# Mutating a nanobody against a Pseudomonas abortive infection family protein

Target, an abortive infection family protein from Pseudomonas: MALTAKGAFNAEGFNLADDGTVSPKVLTALSGIEMTDALWAYSIRAQKGAEDAALIAGTGKDLLEATAAHVLMSLKGNYPEKANFQGLLGMAFIALDLAVPEISEQPGEPAIKSMERGLFTAALGVNRVRNKQGTGHGRPWEPTLSSEEAKAAIEIMGTISAYLLAKLSKRERRPT

Starting nanobody, numbered sequentially: EVQLVESGGGLVQAGGSLRLSCVASGITLGSDLMAWYRQPPGNERDWVATISKRQTFAADSVKGRFTVSRDNAKNTLYLQMNSLEPEDTATYYCWDMDNDIWGQGTLVTVSS

Structure prediction before any mutation:
């Protein structure tokens, strides 16, 4: 089954808006769980250092952007197509009840909330070092990143994406 | 009919404060994921702040100055804007993600 994003154009390629904005390909035949599984495969390859998994083919979205958009489509039936990355990721975290850095650590909160805030901050950092030039022929990272830095970036990207997808998957199996 | 209506915009001096309201009709906001966006003159709409059932989150450019809140008894979303700067000049929109509904916007102008 092809991946699907509700309400999106099903060209299975680029969606060109009236203002010239190119948005990610939308696979209309996939359900929420099937899209989760597809993004999971990207996330696992990214965790193993596969740099081609950083960008979702033909979409203009990196793995974190696509994962955040999918989380929002699954939980809310919508997402902001022209998103500042921070806003998009923040909405996805909040929709999953993951802590964002806006709220400092509270007395007595579960320790996992500190890790969630750290994941958010790391995702913003990975997004900042992405190559935003848009050619598709170079590495996904800024040219000045060393091999070790690029390896960390792709593995962090994959780990955070997989974590969001795991949280989404638990909610899909617990419908209330 | 379902709509969101923003109000509270206007002209304010730099350093001043405004509170924007977004009143919903035809839907109940409840715990919907809601956001404020703004569109500076001649620019794209840009995310300002998000609120859900348990959390709020604001863009770095407004963090500490803007506070989003919700009053479910009045079915209203608020944006408290303090320490306003000329760069905050924009049309401000509320958005209900759950229902995919935008308000018509309210203009805020911050003078030097």
């Amino acid at each position: 089954m092809a991946l699907t994003a509700k309400g999106a154009f099903n060209a299975e390629g680029f969606n060109l808006a009236d203002d010239g904005t190119v948005s990610p390909k939308v696979l209309t035949a996939l359900s929420g769980i099937e899209m989760t599984d597809a993004l999971w495969a990207y996330s696992i390859r990214a965790q193993k250092g596969a740099e081609d998994a950083a960008l979702i083919a033909g979409t203009g979205k990196d793995l974190l952007e696509a994962t955040a958009a999918h989380v929002l489509m699954s939980l809310k039936g919508n997402y902001p197509e022209k998103a500042n990355f921070q806003g998009l990721l923040g909405m996805a975290f909040i929709a999953l009840d993951l802590a964002v850095p806006e709220i400092s650590e509270q007395p007595g909160e579960p320790a996992i909330k500190s890790m969630e805030r750290g994941l958010f901050t790391a995702a913003l950092g990975v997004n900042r070092v992405r190559n935003k030039q848009g050619t598709g022929h170079g590495r996904p990272w800024e040219p000045t990143l060393s091999s070790e830095e690029a390896k960390a970036a792709i593995e962090i990207m994959g780990t955070i994406s997989a974590y969001l997808l795991a949280k989404l998957s638990k909610r899909e199996r617990r419908p209330t | 009919e379902v709509q969101l209506v923003e109000s509270g915009g206007g002209l304010v001096q730099a350093g001043g404060s405004l509170r924007l309201s977004c009143v919903a009709s035809g839907i109940t906001l409840g715990s919907d994921l809601m956001a404020w966006y703004r569109q500076p003159p001649g620019n794209e709409r840009d995310w300002v702040a998000t609120i859900s059932k348990r959390q709020t989150f604001a863009a770095d450019s407004v963090k500490g100055r803007f506070t989003v809140s919700r009053d479910n008894a009045k079915n209203t979303l608020y944006l408290q804007m303090n320490s306003l700067e000329p760069e905050d000049t924009a049309t401000y929109y509320c958005w209900d993600m759950d229902n995919d509904i935008w308000g018509q916007g309210t203009l805020v102008t911050v003078s030097s």

All structures and binding changes here were computed from modelled complexes, not measured.

## L33V + Q55L + F57Y + D100T

The binder's Leu33 (CDR1) rested against target Lys76 and Met91, and its Asp100 (CDR3) hydrogen-bonded to target Asn78. In CDR2, Gln55 bonded to the target backbone at Leu98 and Val100, while Phe57 lay across target Gln86, Gly90, Val100, Glu102 and Phe120.

The mutant ranked far worse than the parent sequence, and no reliable complex was predicted. Leucine cannot make glutamine's side-chain hydrogen bonds, which may have contributed.

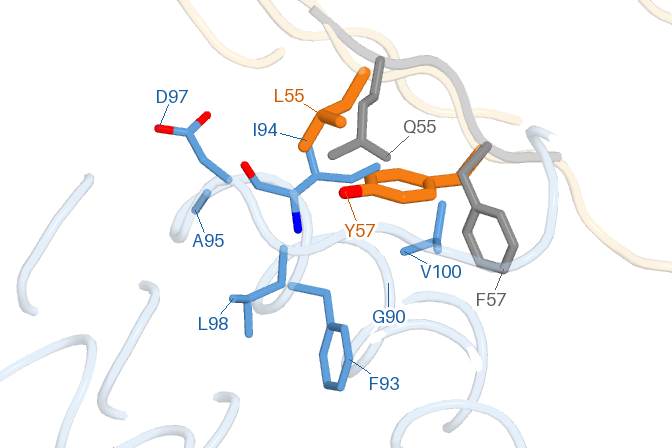
F57Y and Q55L overlaid on the parent pose near target Ile94, Leu98 and Val100, with old side chains gray, new ones orange and target residues blue. In every panel, a dashed line is a polar contact in that particular model; the discussion ignores those that don't recur across predictions.

## F57V

This mutation put a small branched side chain in place of the CDR2 ring that reached from target Gln86 to Phe120. Predicted affinity decreased. Val57 kept only target Gly90, although binder Ser52 gained target Ile94 and the backbone of binder Ala58 bonded to target Gln86. Those gains apparently did not repay the lost packing.

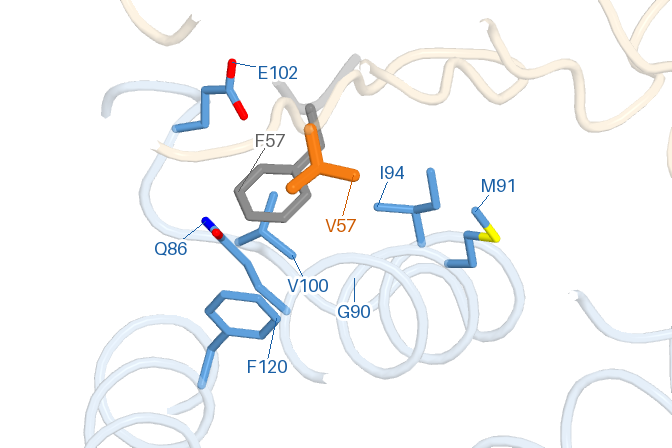
F57V beside target Gln86, Gly90, Val100 and Phe120.

## F57I

Isoleucine, one carbon larger than valine, replaced the same ring over target Gly90 and Val100. Predicted affinity was essentially unchanged, and the parent sequence stayed. Ile57 retained target Gly90, Val100, Glu102 and Phe120 and traded Gln86 for Ile94, while binder Leu33 lost target Lys76. An aliphatic side chain of sufficient reach seemed able to stand in for the ring.

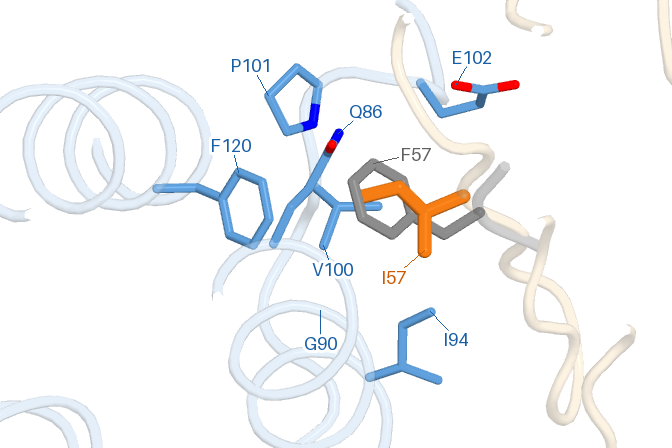
F57I among target Gly90, Ile94, Val100 and Phe120.

## T50I + R54Y + A58E + D98Y

In CDR2, Thr50 touched target Met91, Arg54 formed a salt bridge with target Asp97, and Ala58 grazed target Glu102. Asp98 in CDR3 paired with target Lys76.

The result was a much poorer predicted binder with no dependable pose. Removing both charge pairs and placing an acid near target Glu102 were plausible causes.

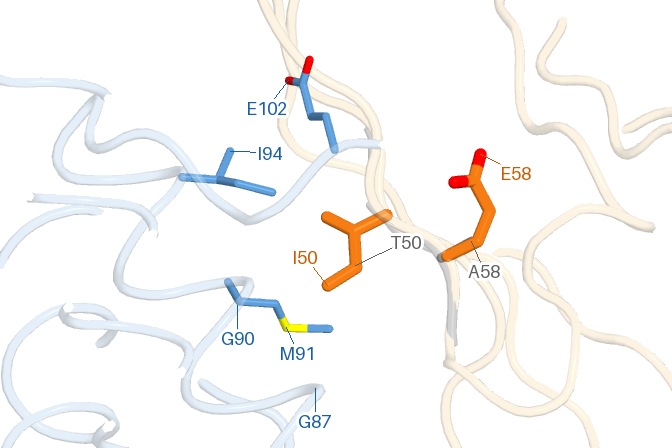
T50I and A58E near target Met91, Ile94 and Glu102.

## S52P + T56G + F57Y + D100N

Binder Ser52 and Thr56, both in CDR2, only brushed the target, at Ile94 and around Glu102 respectively. Binder Phe57 covered the patch around target Gly90, and binder Asp100 bonded to target Asn78.

The predicted effect was negative. Pro52 met target Ile94 and Ile103, Gly56 made no lasting contact, and Tyr57 shifted onto target Ile94, Glu102 and Ile103. Asn100 still touched target Asn78 but lost the hydrogen bond. That loss, the shifted ring or glycine's flexibility could each have mattered.

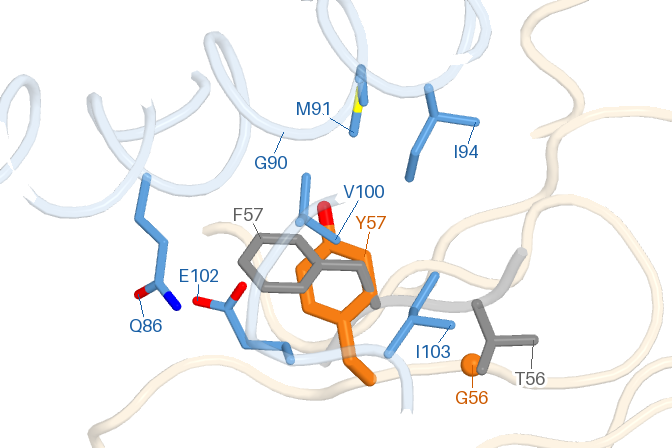
F57Y and T56G with target Ile94, Glu102 and Ile103.

## L33R + S52G + T56D + A58M

Binder Leu33 lay against target Lys76 and Met91, whereas the three CDR2 residues made only glancing contacts around target Ile94 and Glu102. Predicted affinity was far lower, and the nanobody could not be placed with confidence. Repulsion was one possibility, with arginine introduced near target Lys76 and aspartate near target Glu102.

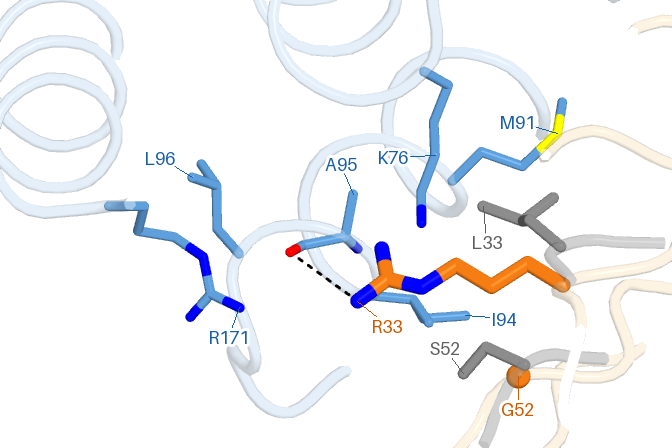
L33R and S52G near target Lys76, Met91 and Ile94.

## A35P + F57N + D98E + D100L

Ala35 in CDR1 skimmed target Met91, and binder Phe57 sat over target Gly90. The two CDR3 aspartates held target Lys76 and Asn78.

This combination ranked much worse and gave no trustworthy pose. Proline may have distorted the strand at position 35, but its effect could not be separated from the others.

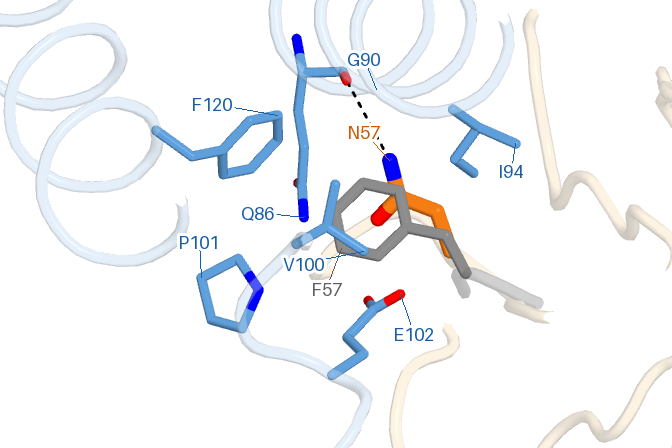
F57N beside target Gln86, Val100 and Glu102.

## R54F + A58L + W95F + D100L

Trp95 in CDR3 leaned on target Pro80 and Met91. Binder Arg54 and Asp100 made polar links to target Asp97 and Asn78, and binder Ala58 just reached target Glu102.

Predicted affinity decreased sharply, leaving the binding mode uncertain. The likely costs were a smaller ring at 95 and nonpolar side chains unable to keep those polar links.

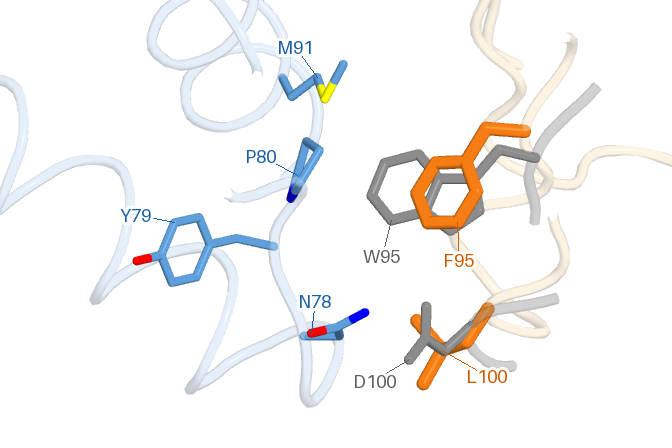
W95F and D100L near target Asn78, Pro80 and Met91.

## S52T + R54H + A58V + D98K

Binder Ser52 and Ala58 were marginal contacts, while binder Arg54 and Asp98 formed salt bridges with target Asp97 and Lys76. The predicted effect was strongly negative, and no convincing complex emerged. Charge probably played a part, since histidine is mostly neutral and Lys98 would have faced the target's lysine.

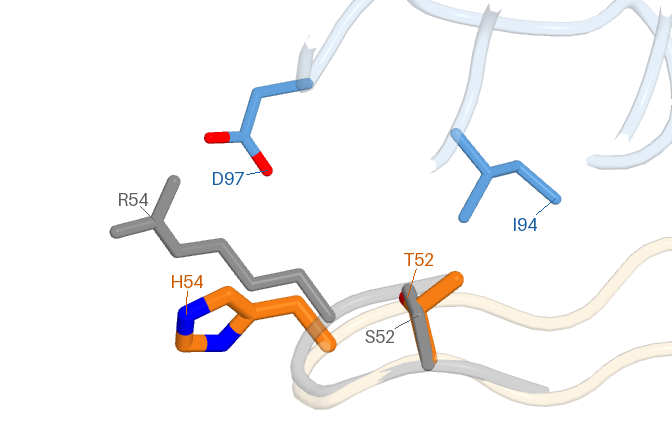
R54H and S52T overlaid on the parent pose beside target Ile94 and Asp97.

## M97T

Met97 in CDR3 nestled against target Leu72, Lys76 and Met91, and its backbone hydrogen-bonded to target Asn78. With threonine there, the mutant ranked far worse.

Thr97 kept only target Lys76. New contacts elsewhere, including binder Trp95 with target Tyr79, did not compensate. Threonine was probably too short and polar for this site, and its β-branch may have disturbed the loop.

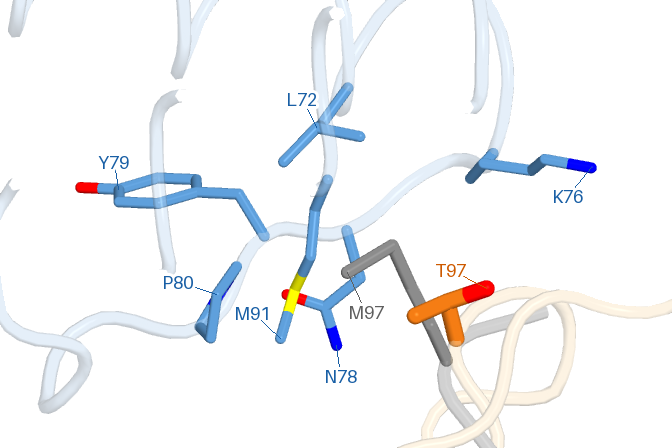
M97T among target Leu72, Lys76, Asn78 and Met91.

## S52F + F57M + W95Y + D100Y

In CDR2, Ser52 grazed target Ile94 and Phe57 covered target Gly90 and its neighbours. In CDR3, Trp95 contacted target Pro80 and Met91, and Asp100 bonded to target Asn78.

This mutant was a far poorer predicted binder. Without a reliable pose, crowding from the new rings at 52 and 100 remained a guess.

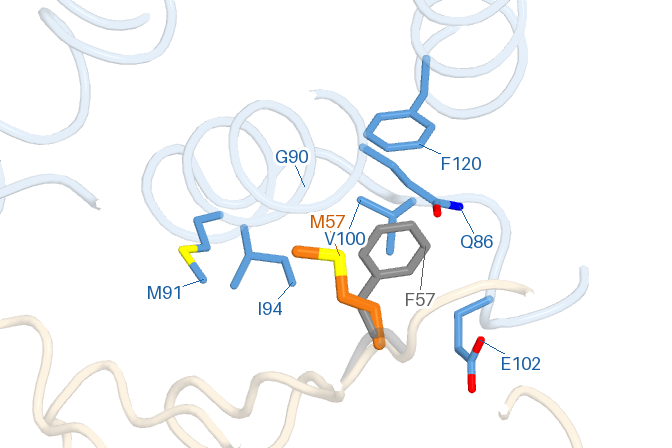
F57M overlaid on the parent pose near target Gly90, Val100 and Phe120.

## Q55Y + W95L + M97Q + D100Y

Binder Gln55 and Asp100 supplied hydrogen bonds to separate target loops, while binder Trp95 and Met97 shared target Met91. Predicted affinity was much lower, with no settled placement on the target. Changing the polar anchors and the CDR3 packing together may have left too little to orient the nanobody.

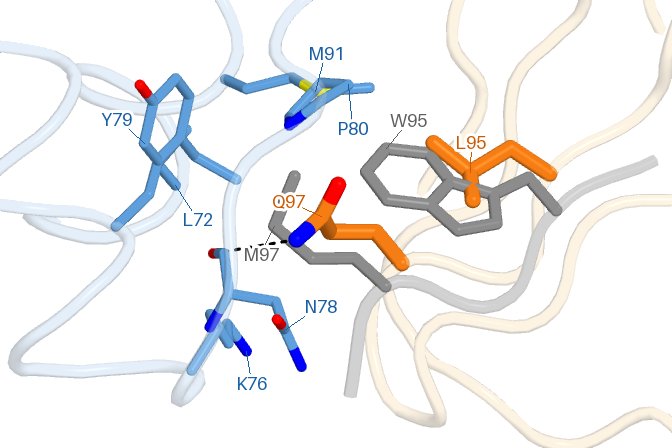
M97Q and W95L near target Lys76, Pro80 and Met91.

## L33H + R54Y + F57W + A59S

Binder Leu33 touched target Lys76 and Met91, and binder Arg54 paired with target Asp97. Binder Phe57 contacted the surface around target Gln86, which Ala59 in CDR2 scarcely reached.

The mutant ranked far worse, and its pose was unresolved. The missing salt bridge was a reasonable suspect, as was tryptophan's bulk.

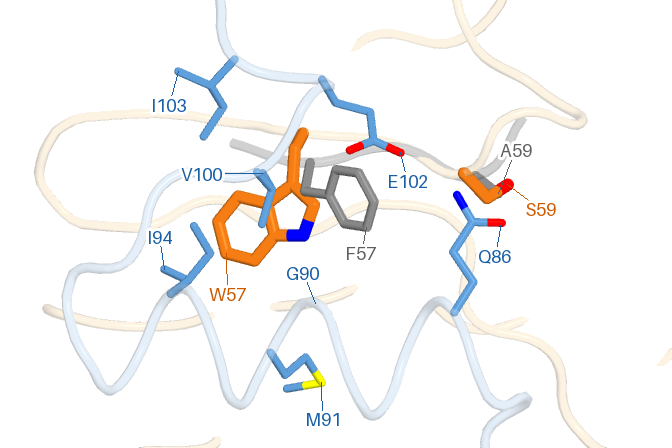
F57W and A59S beside target Gln86, Gly90 and Glu102.

## M97L

Leucine replaced the CDR3 methionine that lay against target Leu72, Lys76 and Met91. Predicted affinity increased, and this mutant became the parent sequence.

Leu97 packed against target Lys76 and Asn78 and kept the backbone hydrogen bond to Asn78. Like threonine, it lost target Leu72 and Met91, so those losses alone could not explain the M97T result. Leucine may have supplied nonpolar bulk with less flexibility than methionine, though the contacts did not clearly account for the gain.

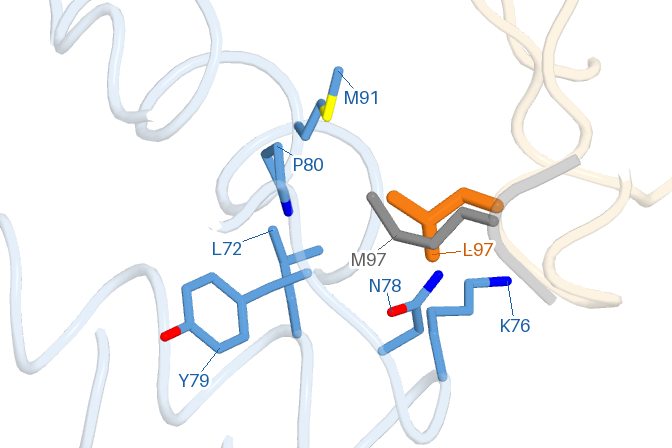
M97L with target Leu72, Lys76, Asn78 and Met91.

## A58Y

In the new parent sequence, Ala58 in CDR2 made only faint contact with target Gln86 and Glu102. Substituting tyrosine had a negative predicted effect. Tyr58 settled against target Glu102, but binder Leu97 lost both its packing and its hydrogen bond with target Asn78. Accommodating the ring may have shifted the nanobody at the expense of CDR3.

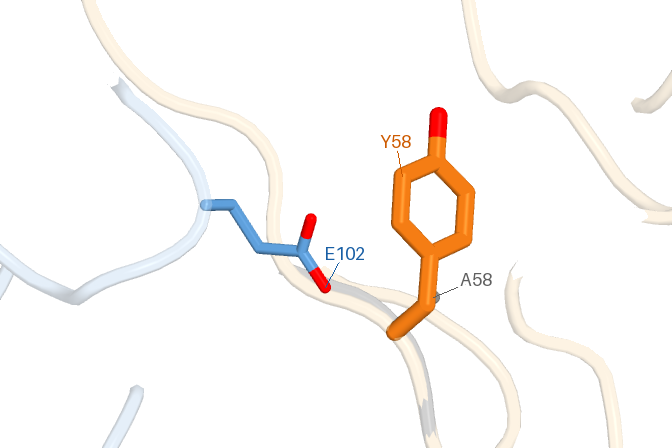
A58Y beside target Glu102.

## A35T + T50Q + A59F + D100E

Binder Ala35 and Thr50 lightly touched target Met91, binder Ala59 skimmed target Gln86, and binder Asp100 bonded to target Asn78. Predicted affinity decreased greatly, and no credible pose was found. Every replacement was larger than the original, so crowding was a possible cause.

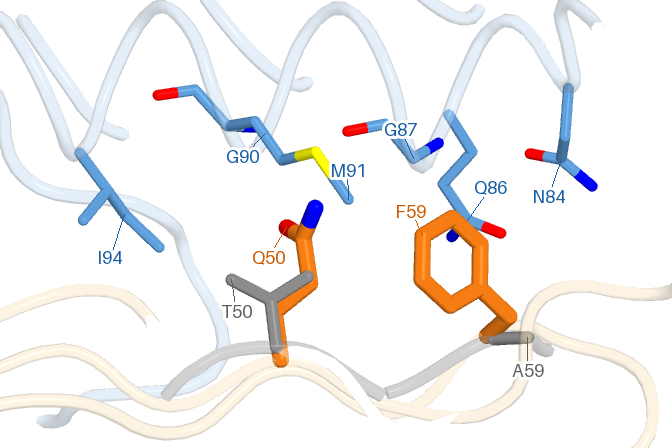
A59F and T50Q overlaid on the parent pose near target Gln86, Met91 and Ile94.

## L33I + T56V + F57D + A58Y

Binder Leu33 now rested on target Met91, and binder Phe57 still spanned the patch from target Gln86 to Phe120. Its neighbours Thr56 and Ala58 hardly engaged the target.

This mutant was a better predicted binder and became the parent sequence. Ile33 contacted target Ile94 and Ala95, and Val56 packed against target Glu102 and Ile103. Asp57 and the backbone of Tyr58 both hydrogen-bonded to target Gln86, while the tyrosine also lay against target Glu102. Binder Leu97 regained target Met91, and binder Asp60 lost its bond to target Gln86.

The new packing and hydrogen bonds apparently outweighed both the loss of the phenyl ring and the like charges of binder Asp57 and target Glu102. No single mutation could be credited. A58Y had ranked worse alone, so it either depended on its neighbours or was carried by them.

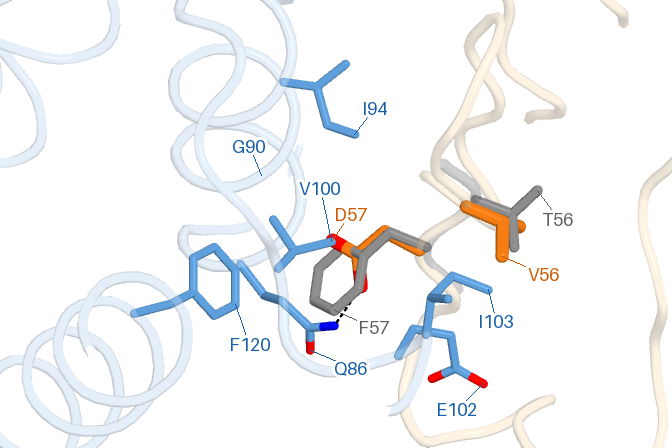
F57D and T56V near target Gln86, Glu102 and Ile103.

## R54D

This mutation reversed the charge of the CDR2 arginine paired with target Asp97. Predicted affinity was far lower, and the parent sequence was kept. Asp54 had no stable target contact, and binder Gln55, Val56 and Tyr58 lost target Ala99, Ile103 and Glu102, respectively. The salt bridge had probably helped hold CDR2 in place, whereas an acid would have been repelled.

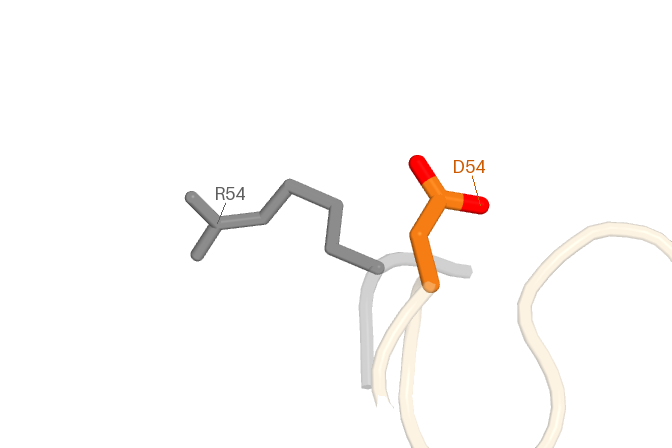
R54D with the parent binder overlaid on the new pose and no target residue near enough to show.

## The final design and what the predictions favored

The best design carried L33I + T56V + F57D + A58Y + M97L and ranked far better than the start, with a confidently predicted interface.

Final sequence: EVQLVESGGGLVQAGGSLRLSCVASGITLGSDIMAWYRQPPGNERDWVATISKRQVDYADSVKGRFTVSRDNAKNTLYLQMNSLEPEDTATYYCWDLDNDIWGQGTLVTVSS

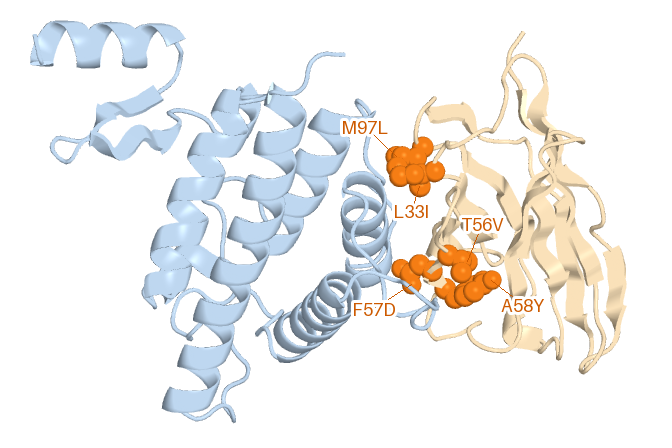
The whole final complex, with the target pale blue, the binder pale orange and the mutated side chains as orange spheres.

The predictions favored nonpolar cover for the target helix bearing Met91, Ile94 and Ala95, supplied by binder Ile33, Trp95, Leu97 and framework Tyr37. Framework Trp47 lay against target Gln86 and Gly87. At binder position 97, leucine was preferred to methionine, and short, polar threonine was strongly disfavored.

Complementary charges surrounded that core. Binder Arg54 with target Asp97 had the most direct support, while binder Asp98, Lys63 and Glu44 paired with target Lys76, Glu102 and Lys82. Binder Gln55 and Asp100 hydrogen-bonded to target loops, though neither was mutated alone.

Binder position 57 allowed two solutions: a sizeable hydrophobe such as phenylalanine or isoleucine, or aspartate bonding to target Gln86 in the company of binder Ile33, Val56 and Tyr58. The predictions argued against valine at 57 or tyrosine at 58 as lone changes, against an acid at 54, and against combinations that removed established salt bridges.